Client: My target is the disulfide bond formation protein DsbA from Alphaproteobacteria: MIEYSSLTCPHCRQFHTEILPKIKKNYIDTGKVKLIYRDFPFDQLGLLATVMARCAPLKRYFGFIDVLFQKQADWSRSQDPFGELSRIGKLGGLNPSDFDACLKNQELIDGLVEKRLEGQKKFDVNATPTFIIDGDHKIVGSQPYEEFEKVFSQKAK

My starting binder is this nanobody: QVQLVESGGGLVQAGGSLRLSCAASRSDIILILMGWYRQAPGKQRELVADITRRGSTNYADSVKGRFTIARDNAKNTAYLQMNSLKPEDTAVYYCNALTIDSRGEGLWGQGTQVTVSS

Predicted starting complex, target first:
Amino acid sequence: MIEYSSLTCPHCRQFHTEILPKIKKNYIDTGKVKLIYRDFPFDQLGLLATVMARCAPLKRYFGFIDVLFQKQADWSRSQDPFGELSRIGKLGGLNPSDFDACLKNQELIDGLVEKRLEGQKKFDVNATPTFIIDGDHKIVGSQPYEEFEKVFSQKAK
Amino acid sequence: QVQLVESGGGLVQAGGSLRLSCAASRSDIILILMGWYRQAPGKQRELVADITRRGSTNYADSVKGRFTIARDNAKNTAYLQMNSLKPEDTAVYYCNALTIDSRGEGLWGQGTQVTVSS
């Protein structure tokens, strides 16, 4: 399953906090489904948060994604969102100097927006979260767990 | 402080053409993504087109084949060529850009009115 997601999207937060744990237990941890997370930043703050998470080693990436969703209101509505993101990064082992260097990594940043446009072109992704299952089934929005289970059961053959 | 300035809007008859321009007030800032949105009265703002620094483009289905987005990275300027205009294209058109330098706030123009008469 491919997920197109934005760190500033409330429905993406809802999926990651309320629905994904059930999918993880029943389908991902059992090896029945592979989750591929695709960045889809809509705004500059979402882009900043994505850059921070992608700056970390790959093994820490999903740890950052989880914290960023859990604390979404705290950093996204702060008077100093950059300062809050830097603080979250530091707590997760990303030094402020490493974050500042990552913000100058033009190849990383351009690559993120190229991947966003790729999703828009290939799968007509125009909202988050959007899920692509086996390349041909699309779920739009934070749907109930049962909608995902219905599709996974059909594809399990 | 960076400002986006739109120009080229106006009144045109159906089937006509307009070319919108959006220039950033500074050329030393990197605009990662530039685009055009539009909003008709009583409707939500919708994406029309956007373009990356590398020239990759995306268009709303309603404008594909009629509108072309381009940009000049040296001038931090985007252009929207609008051909075969229809009355349903009537809206305020807003330029938008993404940049790291503006730290968490989007760059939006003031908007330019496009009116297509039948």

How does it sit?

Consultant: All structures and binding outcomes here are computed rather than measured. Numbering runs sequentially along each chain.

The binder's CDR2 lies along a charged helix, where D50 and R53 form salt bridges with target R116 and D110 respectively, and T52 and S56 hydrogen-bond to target E114. In CDR1, I32 rests against target I109 and V113. In CDR3, L98 meets target D43 and Q44, while I100 occupies a hydrophobic patch of target L47, L48, L103 and I109.

Client: Evaluate the effect of L to W at position 98 on affinity.

Consultant: Predicted affinity increases. Tryptophan keeps leucine's contacts with target D43 and Q44 and adds F42, L47 and R116. Its broad ring probably fills this space better, outweighing the loss of a backbone hydrogen bond from binder A97 to target Q44 and of binder I100's contact with target L47. This design becomes the incumbent, the basis for further swaps.

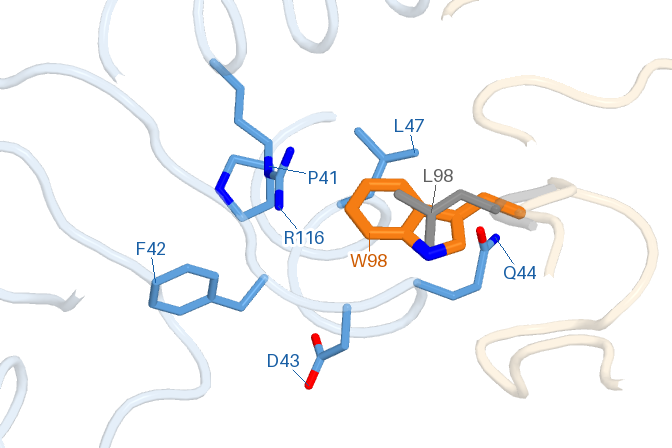
L to W at position 98, with the old side chain gray, the new one orange, and target residues including F42, L47 and R116 blue. Only one of the repeated predictions is pictured each time, with dashes for its possible hydrogen bonds; only those that persist from model to model count as bonds in the text.

Client: Should I expect S to L at position 56, with E to A at position 105, to boost binding?

Consultant: No, expect no real change. Leucine trades serine's hydrogen bond to target E114 for packing. In CDR3, alanine's backbone bonds to target Q44, which glutamate only grazes. Binder T52 loses its bond to target E114, while binder R54 gains salt bridges to D110 and E114, so the changes may cancel. The incumbent stays.

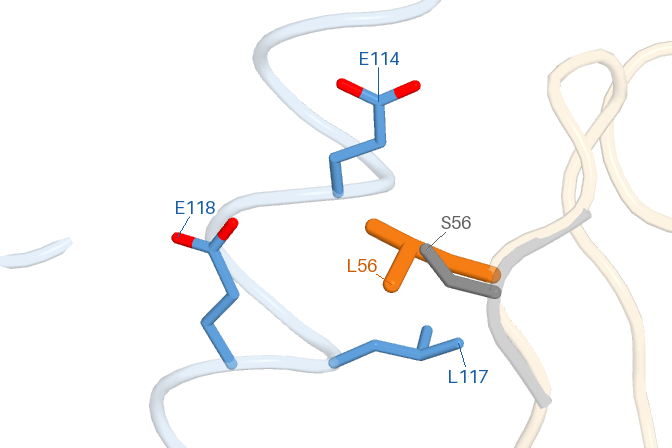
S to L at position 56, with target E114, L117 and E118.

Client: Does R to Y at position 54 cost us anything?

Consultant: Yes, predicted binding falls sharply. This CDR2 arginine lies against target D110 and E114, and its positive charge plausibly suits that acidic surface. The tyrosine design cannot be placed reliably, so its contacts offer no explanation. Arginine stays.

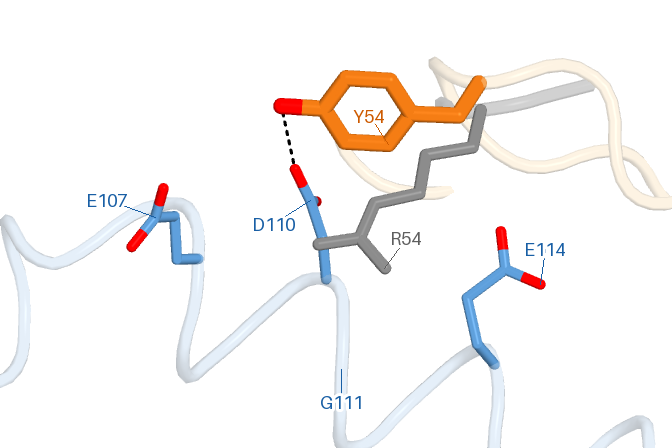
R to Y at position 54, with target E107, D110 and E114.

Client: Evaluate the effect of I to Y at position 32.

Consultant: Modelled affinity increases. Isoleucine touches target L47, I109 and V113, whereas tyrosine lies against Q106, I109 and D110. Binder R53 also switches from packing against target Q106 to hydrogen-bonding with it. A ring with a polar tip may suit this border between greasy and polar surface. This design is the new incumbent.

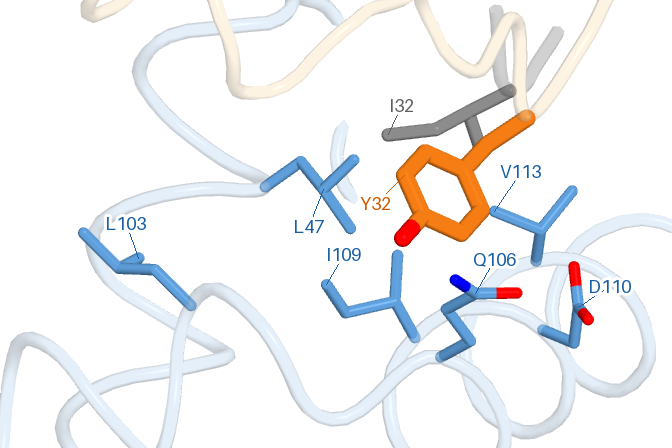
I to Y at position 32, with target Q106, I109 and D110.

Client: Should I expect T to A at position 99 to boost binding?

Consultant: No, expect about the same. This CDR3 residue bonds to target Q44 through its backbone, which alanine does too. Binder G104 loses its backbone bond to target L45 without evident penalty. Threonine stays.

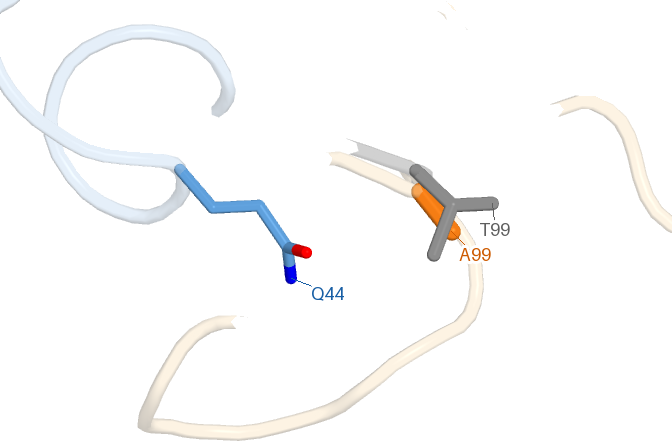
T to A at position 99, with target Q44.

Client: Does I to D at position 100 cost us anything?

Consultant: No cost; predicted binding holds. Isoleucine's packing against target L103 and I109 disappears, and aspartate finds no lasting partner. Binder R54's salt bridge to target E107 and binder E105's backbone bond to target Q44 also go, while W98 gains target V113. The contacts don't readily explain this tolerance. The incumbent stands.

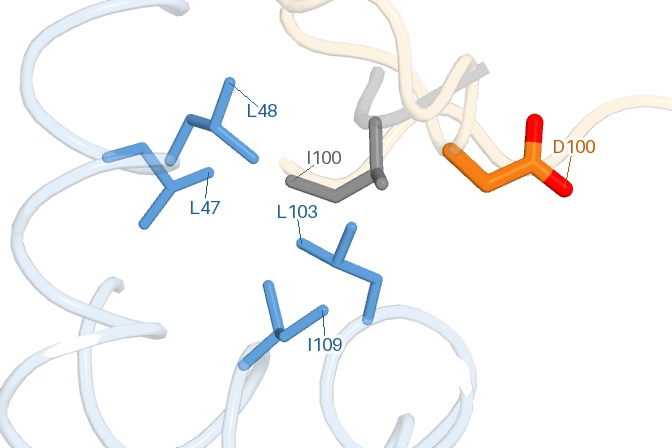
I to D at position 100, with target L47, L103 and I109.

Client: Evaluate the effect of R to Y at position 103.

Consultant: No discernible effect is predicted. This CDR3 arginine has no stable contact in the incumbent. Tyrosine leans against target F82, apparently for little benefit, and is not kept.

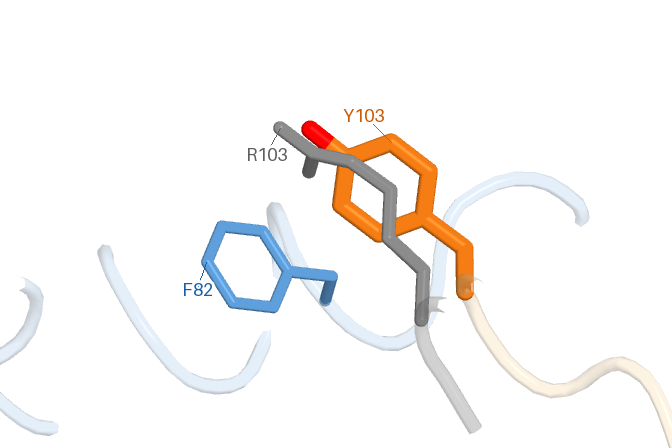
R to Y at position 103, with target F82.

Client: Should I expect a boost from R to K at position 103?

Consultant: No, expect no change. Lysine keeps the charge and merely brushes target P81. With three side chains faring alike, this position seems peripheral. Arginine remains.

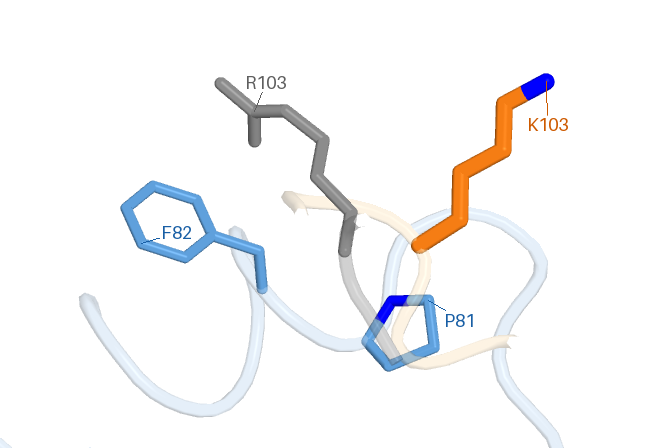
R to K at position 103, with target P81 and F82.

Client: Does T to R at position 99 cost us any binding?

Consultant: No, computed binding holds. The backbone bond to target Q44 persists, as with alanine, suggesting the side chain matters little. Binder framework D61 comes near the similarly charged target D124, without apparent harm. The incumbent is unchanged.

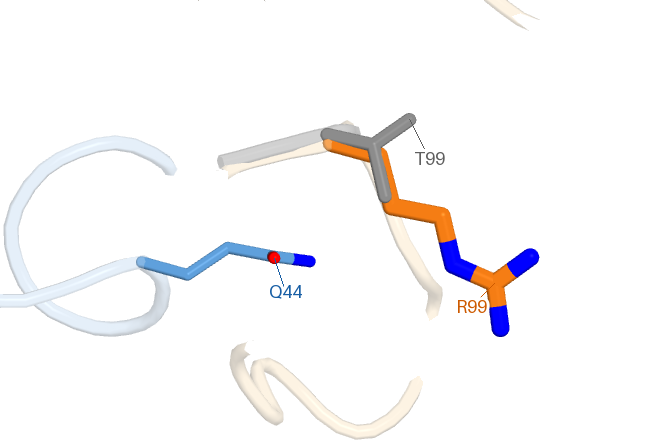
T to R at position 99, with target Q44.

Client: Evaluate the effect of T to W at position 57.

Consultant: Predicted affinity is much the same. Tryptophan preserves this CDR2 position's backbone bond to target K121 and adds packing there. Any benefit may be offset as binder D61 nears target D124 and binder G104 loses its bond to target L45. Threonine stays.

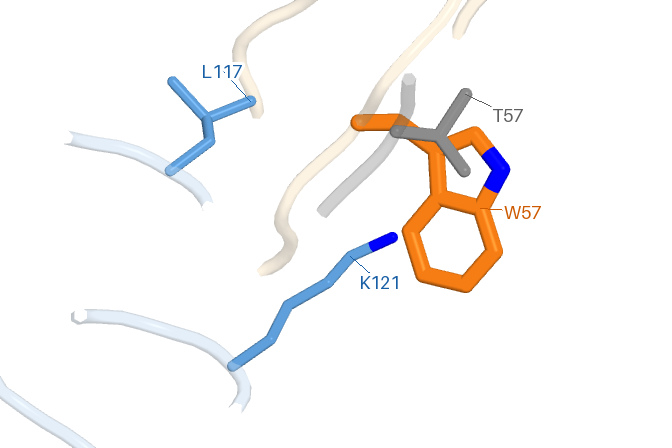
T to W at position 57, with target L117 and K121.

Client: Should I expect R to N at position 53, with T to R at position 57, to boost binding?

Consultant: No, expect a decline. Binder R53 hydrogen-bonds to target Q106 and both packs and pairs charges with D110; asparagine offers only a hydrogen bond to D110. Position 57 keeps its backbone bond, and binder R54's salt bridge shifts from target E107 to D110. Losing R53's charge and reach is a plausible cause, though neither swap is isolated. Both are dropped.

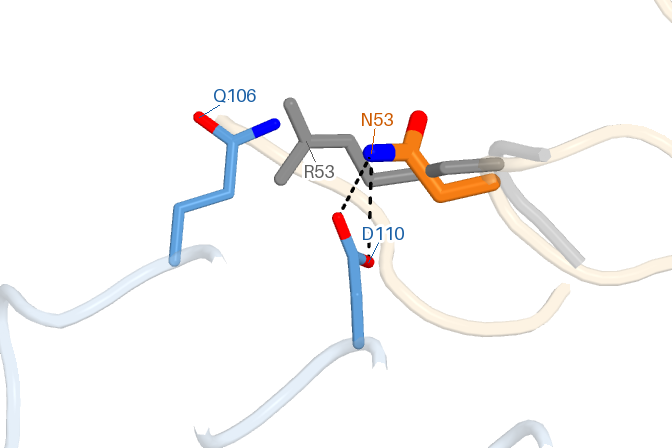
R to N at position 53, with target Q106 and D110.

Client: Does G to D at position 104 cost us anything?

Consultant: No cost is predicted. Glycine's backbone bond to target L45 gives way to one from aspartate's backbone to target Q44, perhaps an even trade. The incumbent keeps glycine.

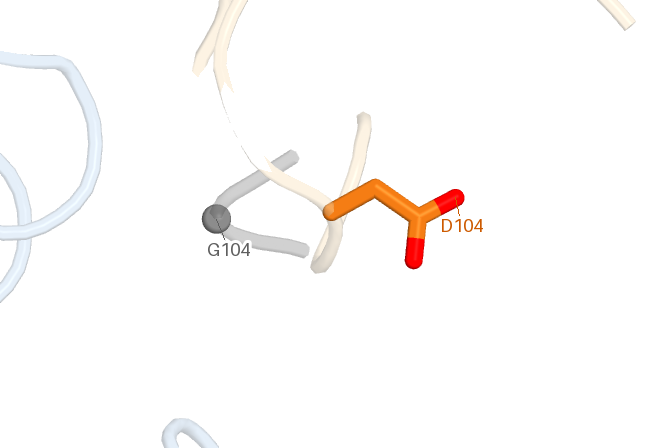
G to D at position 104, with the old binder overlaid on the new pose.

Client: Evaluate the effect of S to N at position 102.

Consultant: There is no discernible effect on modelled affinity. Neither residue holds a steady contact with the target here, which probably explains it. Serine remains.

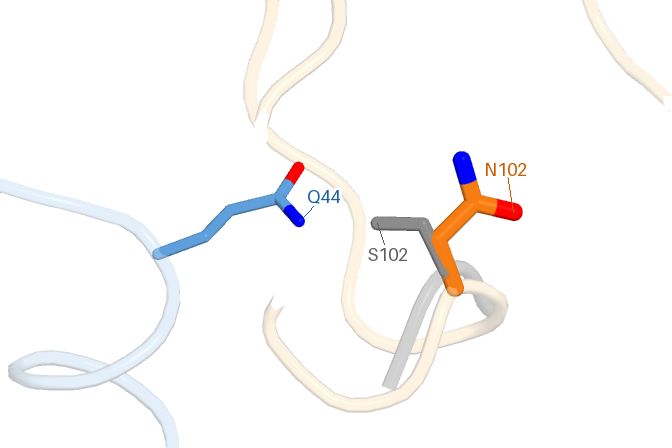
S to N at position 102, with target Q44.

Client: Should I expect S to N at position 56 to boost binding?

Consultant: No, expect no change. Asparagine keeps the hydrogen bond to target E114 and adds packing, while binder R54 loses its salt bridge to target E107. As in the leucine design, extra bulk brings no evident gain. The incumbent stands.

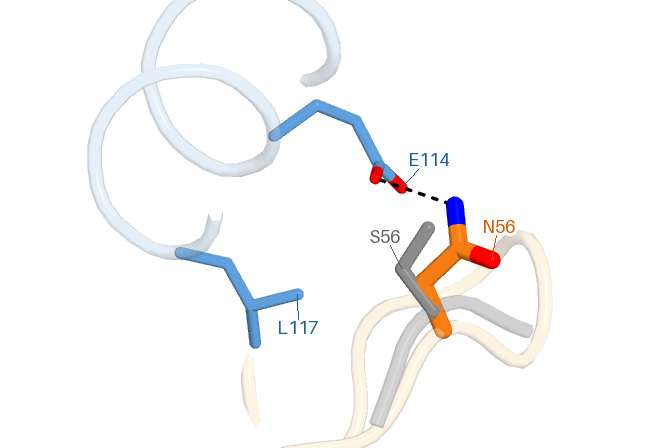
S to N at position 56, with target E114 and L117.

Client: Does I to M at position 100, with E to K at position 105, cost us anything?

Consultant: No, it gains predicted binding. Methionine retains target L103 and I109 and also reaches L47, while lysine loses glutamate's backbone bond to target Q44 and only skims it. Flexible methionine may fit the patch better, but aspartate's tolerance at that position argues against a simple hydrophobic explanation, and the charge reversal at 105 could contribute. Neither earns sole credit, and both enter the incumbent.

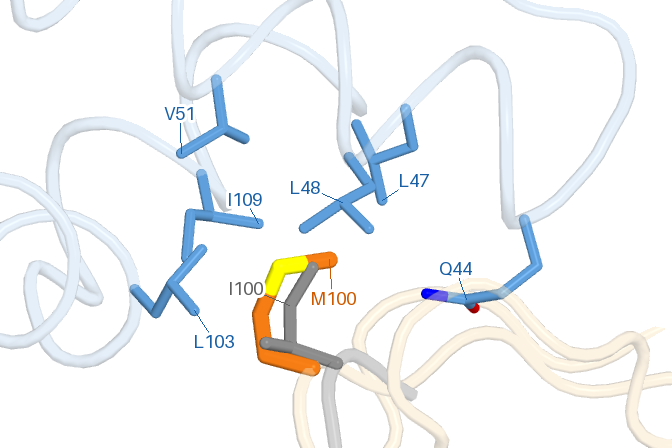
I to M at position 100, with target L47, L103 and I109.

Client: Which design is best overall?

Consultant: The incumbent with Y32, W98, M100 and K105 has a confidently modelled interface and is predicted to bind far better than the start: QVQLVESGGGLVQAGGSLRLSCAASRSDIILYLMGWYRQAPGKQRELVADITRRGSTNYADSVKGRFTIARDNAKNTAYLQMNSLKPEDTAVYYCNAWTMDSRGKGLWGQGTQVTVSS

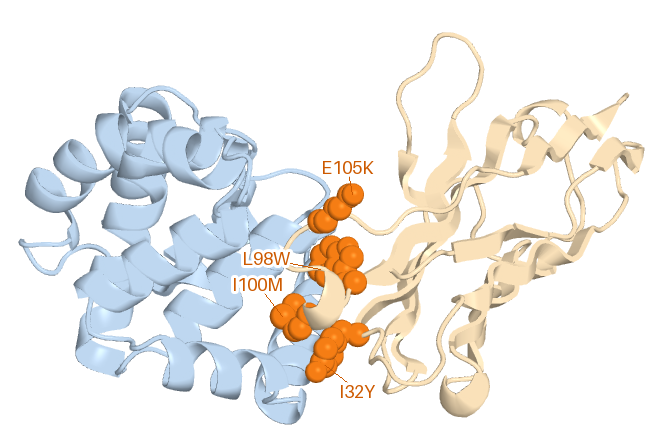
The final complex, with the target pale blue, the binder pale orange and side chains differing from the start as orange spheres.

Client: What does this target want from a binder?

Consultant: The predictions favor aromatics at binder positions 98 and 32: tryptophan against target P41, F42, D43, L47 and R116, and tyrosine against Q106, I109 and D110. They also favor methionine at 100, on the hydrophobic patch, paired with lysine at 105.

Facing the helix's acidic residues, they favor keeping binder R53 and R54, alongside the polar contacts of D50 and T52. Avoid tyrosine at 54, and asparagine at 53 combined with arginine at 57. Expect little from side-chain swaps at 57, 99 and 104, which bond through the backbone, or at 56, 102 and 103, where the alternatives bring no predicted gain.